Client: My target is the bacterial CRISPR-associated endoribonuclease Cas2: MDTEKFKMGWLIVAFDLPVGTRKQRKQATDFRNFLVDDGFQMIQFSVYARACVSFARQETHVERLKKNLPPEGNVRAIFVTRAQWERSYVIQGSPASEQEAEDLPEQIQLW

My starting minibinder is: MSDLEGVTKEEIIRFAYSLQRQIPIMFGSDPKVLRAAGDNLLEDLRTFVESGQITEEDYEQIRRDLYRFLAEQ

What is the site like?

Consultant: It spans target strands bearing W10, I43 and A51, loops bearing M8 and V53, and helices bearing R57, R82 and W85. The binder meets it mainly with helices 1 and 2. Every structure and binding effect here is a computational prediction, not a measurement.

Client: What happens with I23A, F27Y and L41N in the binder?

Consultant: Predicted binding is weaker. In the parent sequence, I23 and F27 rest on target W10, and L41 on target A51. The variant cannot be placed reliably; lost hydrophobic packing is plausible, but no single mutation can be blamed.

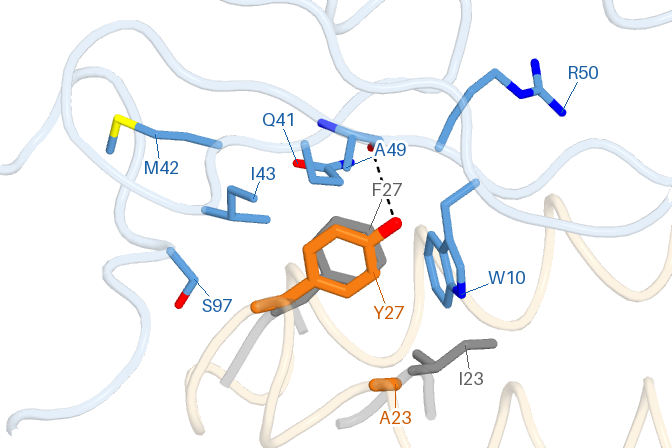
F27Y and I23A near target W10, Q41 and I43, with old side chains gray, new ones orange and target residues blue. Throughout, dashed lines are the polar contacts of just the one model drawn; the text goes by what most predictions agree on, which may be fewer bonds.

Client: And D44E, in helix 2?

Consultant: It is expected to enhance affinity, and becomes the parent sequence. Glutamate keeps aspartate's salt bridges to target R50 and R57 and its hydrogen bond to the V53 backbone. As the pose shifts, it also reaches target A51, C52 and H61, so the extra length seems useful.

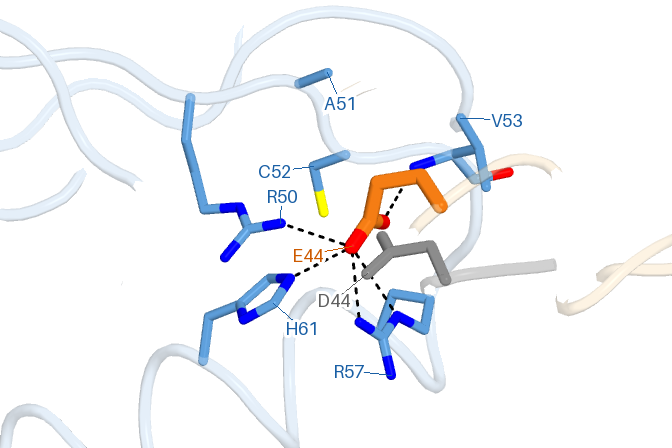
D44E with target R50, V53, R57 and H61.

Client: What about S18W, M26Y and L41M?

Consultant: That variant underperforms in silico. Tryptophan touches more of the target than serine did, but tyrosine loses methionine's contacts with target W10 and I43, and residue 41 leaves target A51. Those losses may outweigh the gain.

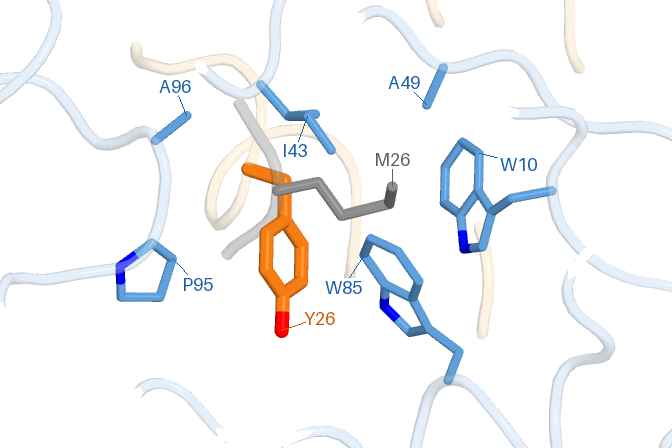
M26Y with target W10, I43, W85 and P95.

Client: Q22E, in helix 1?

Consultant: It is expected to reduce affinity. Glutamine hydrogen-bonds to target W10 and the R82 backbone. Glutamate loses those bonds and sits near target E86, where like charges probably repel.

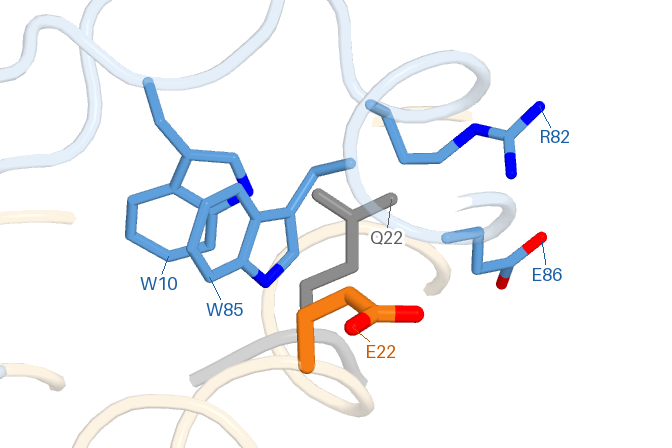
Q22E with target W10, R82, W85 and E86.

Client: How does N40E fare?

Consultant: By the model, it is far less likely to bind. Asparagine in helix 2 hydrogen-bonds to the backbone of target G39. No dependable pose emerges with glutamate, which may be too long or too charged for that close approach.

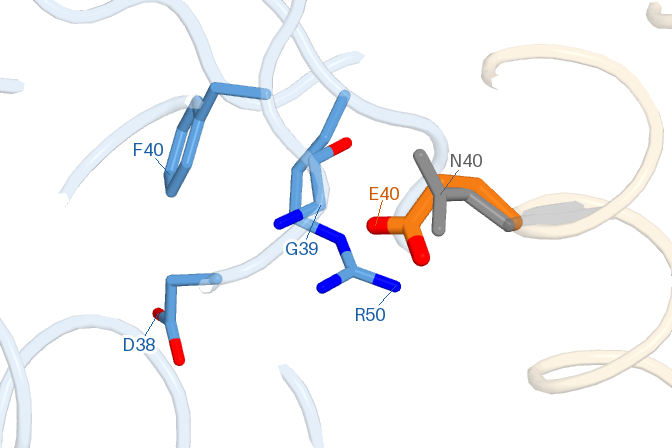
N40E laid onto the earlier pose, with target D38, G39 and R50.

Client: E5R, E44R and T47A together?

Consultant: Predicted binding is much weaker. E5 has no steady partner, T47 rests on target R57, and E44 pairs with target R50 and R57. The variant's pose is uncertain, but a positive charge facing those arginines is the likeliest problem.

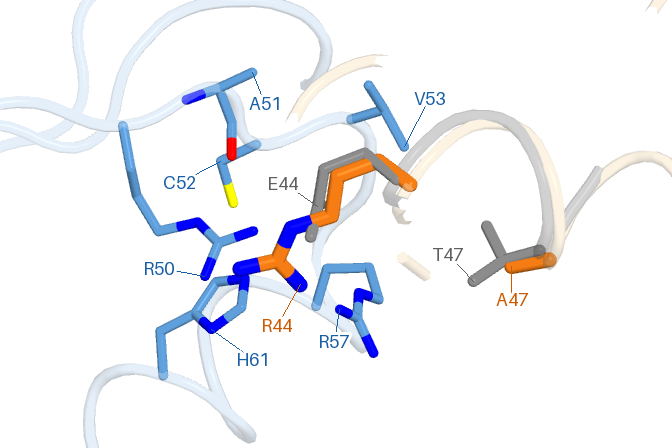
E44R and T47A laid onto the earlier pose, with target R50, V53 and R57.

Client: S2A, near the N-terminus?

Consultant: Predicted binding is essentially unchanged, so the parent sequence stays. Serine only grazes the target and alanine makes no lasting contact, leaving little at stake.

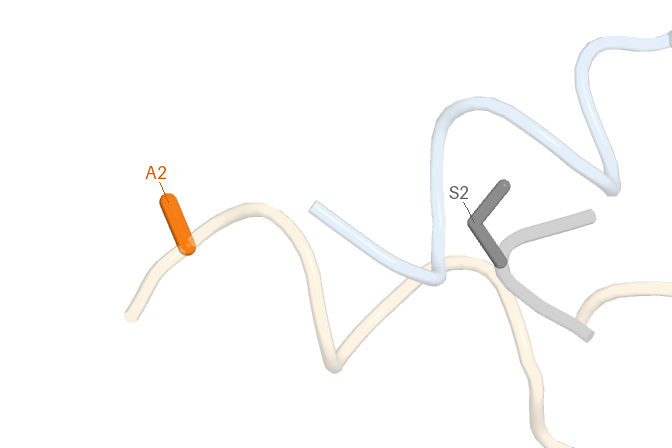
S2A with the old binder laid onto the new pose and no target residue close enough to draw.

Client: And F48L, in helix 2?

Consultant: It performs about the same in silico and is not kept. Leucine gives up phenylalanine's contact with target M8 but stays on V53, suggesting a smaller hydrophobic side chain suffices.

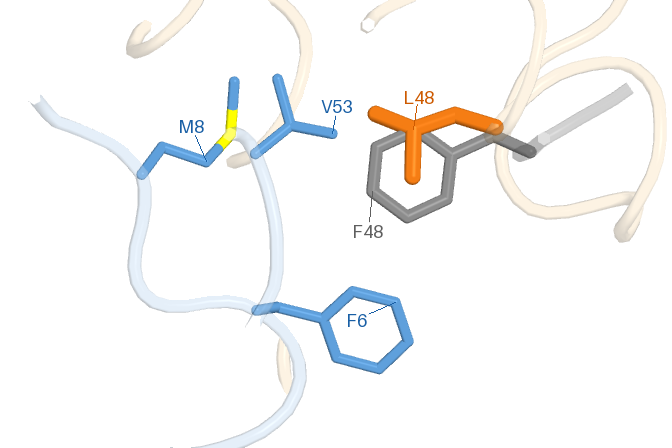
F48L with target F6, M8 and V53.

Client: What does L19M do?

Consultant: This variant is expected to be a stronger binder and is the new parent sequence. From helix 1, methionine keeps leucine's contacts with target G9, W10 and R82 and adds A51. Its longer, flexible chain may fit the strands better, though the pose also shifts, and binder N40 now bonds to the backbone of target A51 instead of G39.

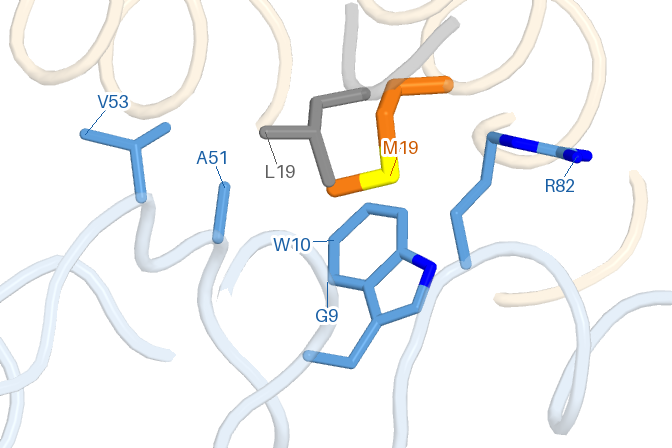
L19M with target G9, W10, A51 and R82.

Client: G6D, F27Y and A36Y?

Consultant: Together they are expected to reduce affinity. D6 gains a salt bridge to target K7, Y27 keeps most of phenylalanine's packing and bonds to the target A49 backbone, and Y36 reaches target V36 and D37. Binder N40 returns to its earlier backbone partner, but the contacts do not clearly explain the decline.

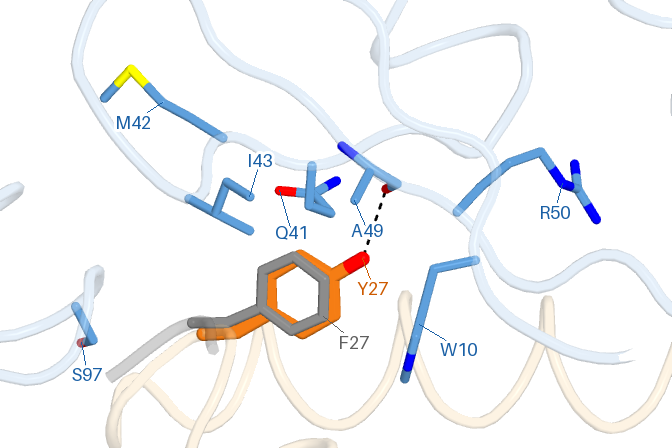
F27Y with target W10, Q41, I43 and A49.

Client: How about M19W, F27L and D30N?

Consultant: A much weaker binder is expected. D30 is peripheral, whereas M19 and F27 both lie against target W10. With no trustworthy pose, I can only suspect crowding at 19 and lost aromatic packing at 27.

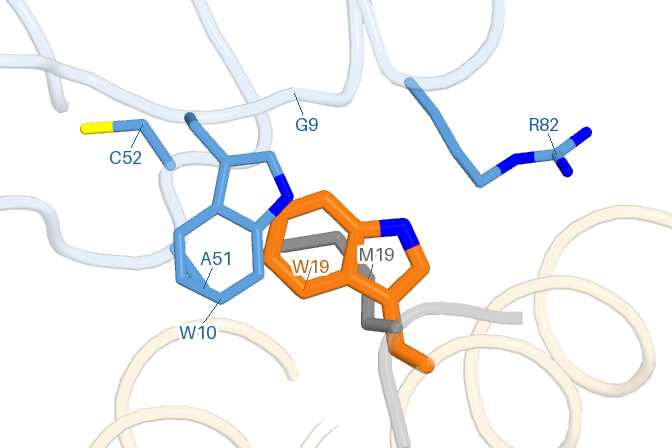
M19W with target G9, W10, A51 and R82.

Client: And F27I alone?

Consultant: It underperforms badly in silico. Phenylalanine covers target W10, Q41, M42, I43 and A49, while isoleucine merely brushes Q41 through I43. Hydrophobicity alone seems insufficient without the ring's reach and flat face.

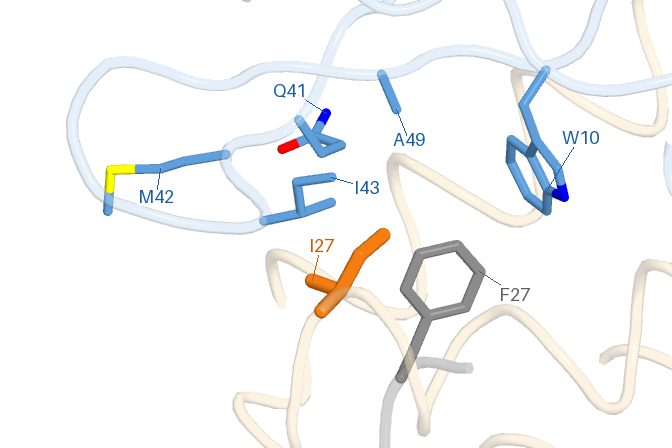
F27I with target W10, Q41, M42, I43 and A49.

Client: M26I, next door?

Consultant: Predicted binding is far weaker. Isoleucine still touches target W10 and W85 but misses I43, which methionine reaches. Binder D3 also loses its hold around target F55. A short, branched side chain probably fits poorly here.

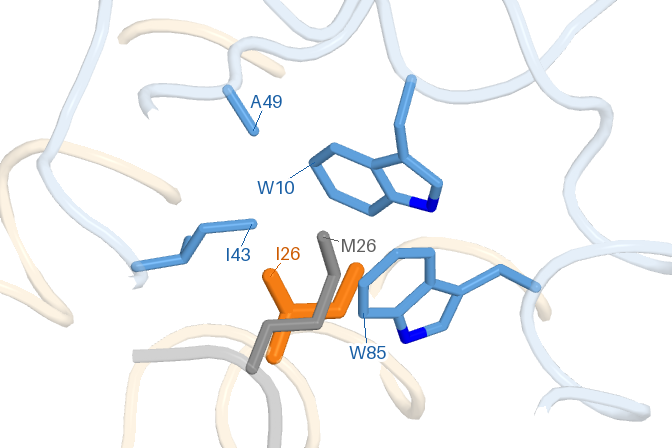
M26I with target W10, I43 and W85.

Client: What of E11N, I23M and E44A?

Consultant: The model makes this variant less likely to bind. Residue 23 only skims target W10 either way. N11 loses a salt bridge to target K5, and A44 loses those to target R50 and R57, so missing charge pairs are a plausible cause.

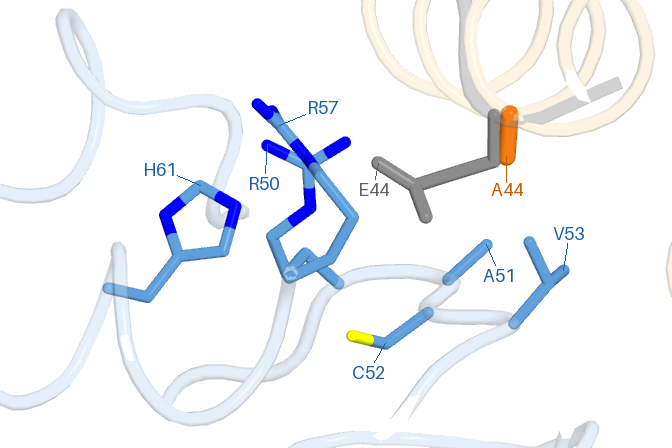
E44A with target R50, V53 and R57.

Client: D3E, F15G and T47I?

Consultant: The combination outperforms in silico and becomes the parent sequence. Isoleucine settles against target V53 and R57, which threonine hardly touches. Yet E3 lets go of target S54 through A56, and glycine gives up most of F15's packing around target M8 and R82. Better packing at 47 may compensate, but the contacts leave the gain largely unexplained.

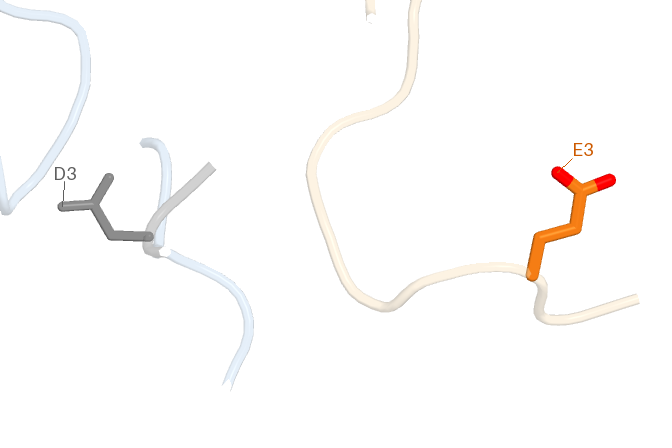
D3E with the old binder laid onto the new pose and no target residue close enough to draw.

Client: E5P, in the N-terminal loop?

Consultant: Expected affinity hardly moves, and it is not carried forward. A backbone hydrogen bond to target T3 gives way to a glancing contact with target D2, suggesting that bond matters little.

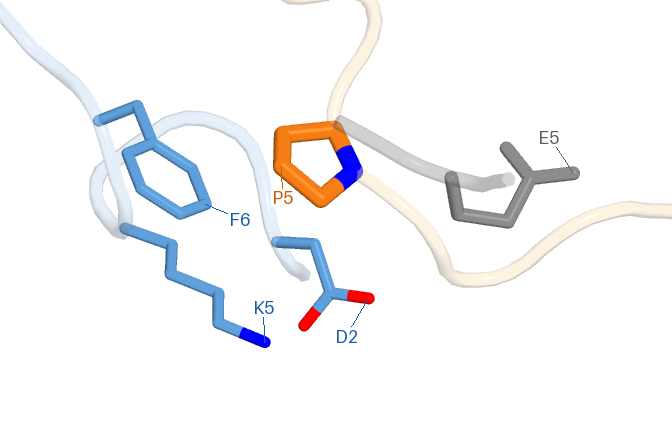
E5P with target D2, K5 and F6.

Client: And V7I with I25Q?

Consultant: Predicted binding is stronger, and both mutations are kept. In the loop, I7 adds target M8 to valine's contact with F6. In helix 1, where I25 has no steady partner, glutamine lies against target W85 and hydrogen-bonds to it. Either or both could account for the gain.

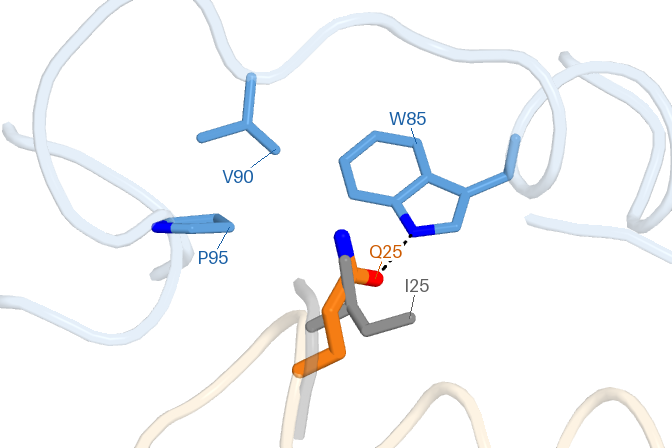
I25Q with target W85, V90 and P95.

Client: Which design is best overall?

Consultant: That last variant, carrying D3E, V7I, F15G, L19M, I25Q, D44E and T47I. It far outperforms the start in silico, with a confidently predicted interface. Its sequence is: MSELEGITKEEIIRGAYSMQRQIPQMFGSDPKVLRAAGDNLLEELRIFVESGQITEEDYEQIRRDLYRFLAEQ

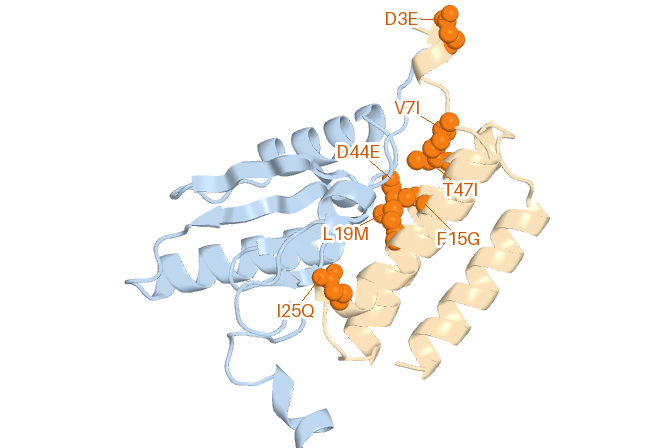
The final complex, with the target pale blue, the binder pale orange and side chains that differ from the start as orange spheres.

Client: So what does this target want from a binder?

Consultant: The predictions favor well-fitted hydrophobic side chains around target W10: methionine at binder positions 19 and 26, and phenylalanine at 27. They favor glutamate at 44 facing target R50 and R57, neutral glutamine at 22 beside target E86, and asparagine at 40 against the target backbone. Isoleucine at 7 and 47 and glutamine at 25 look compatible, though their separate effects are unknown, and 48 tolerates leucine. They disfavor isoleucine at 26 or 27, glutamate at 22 or 40, and probably removing or reversing the charge at 44.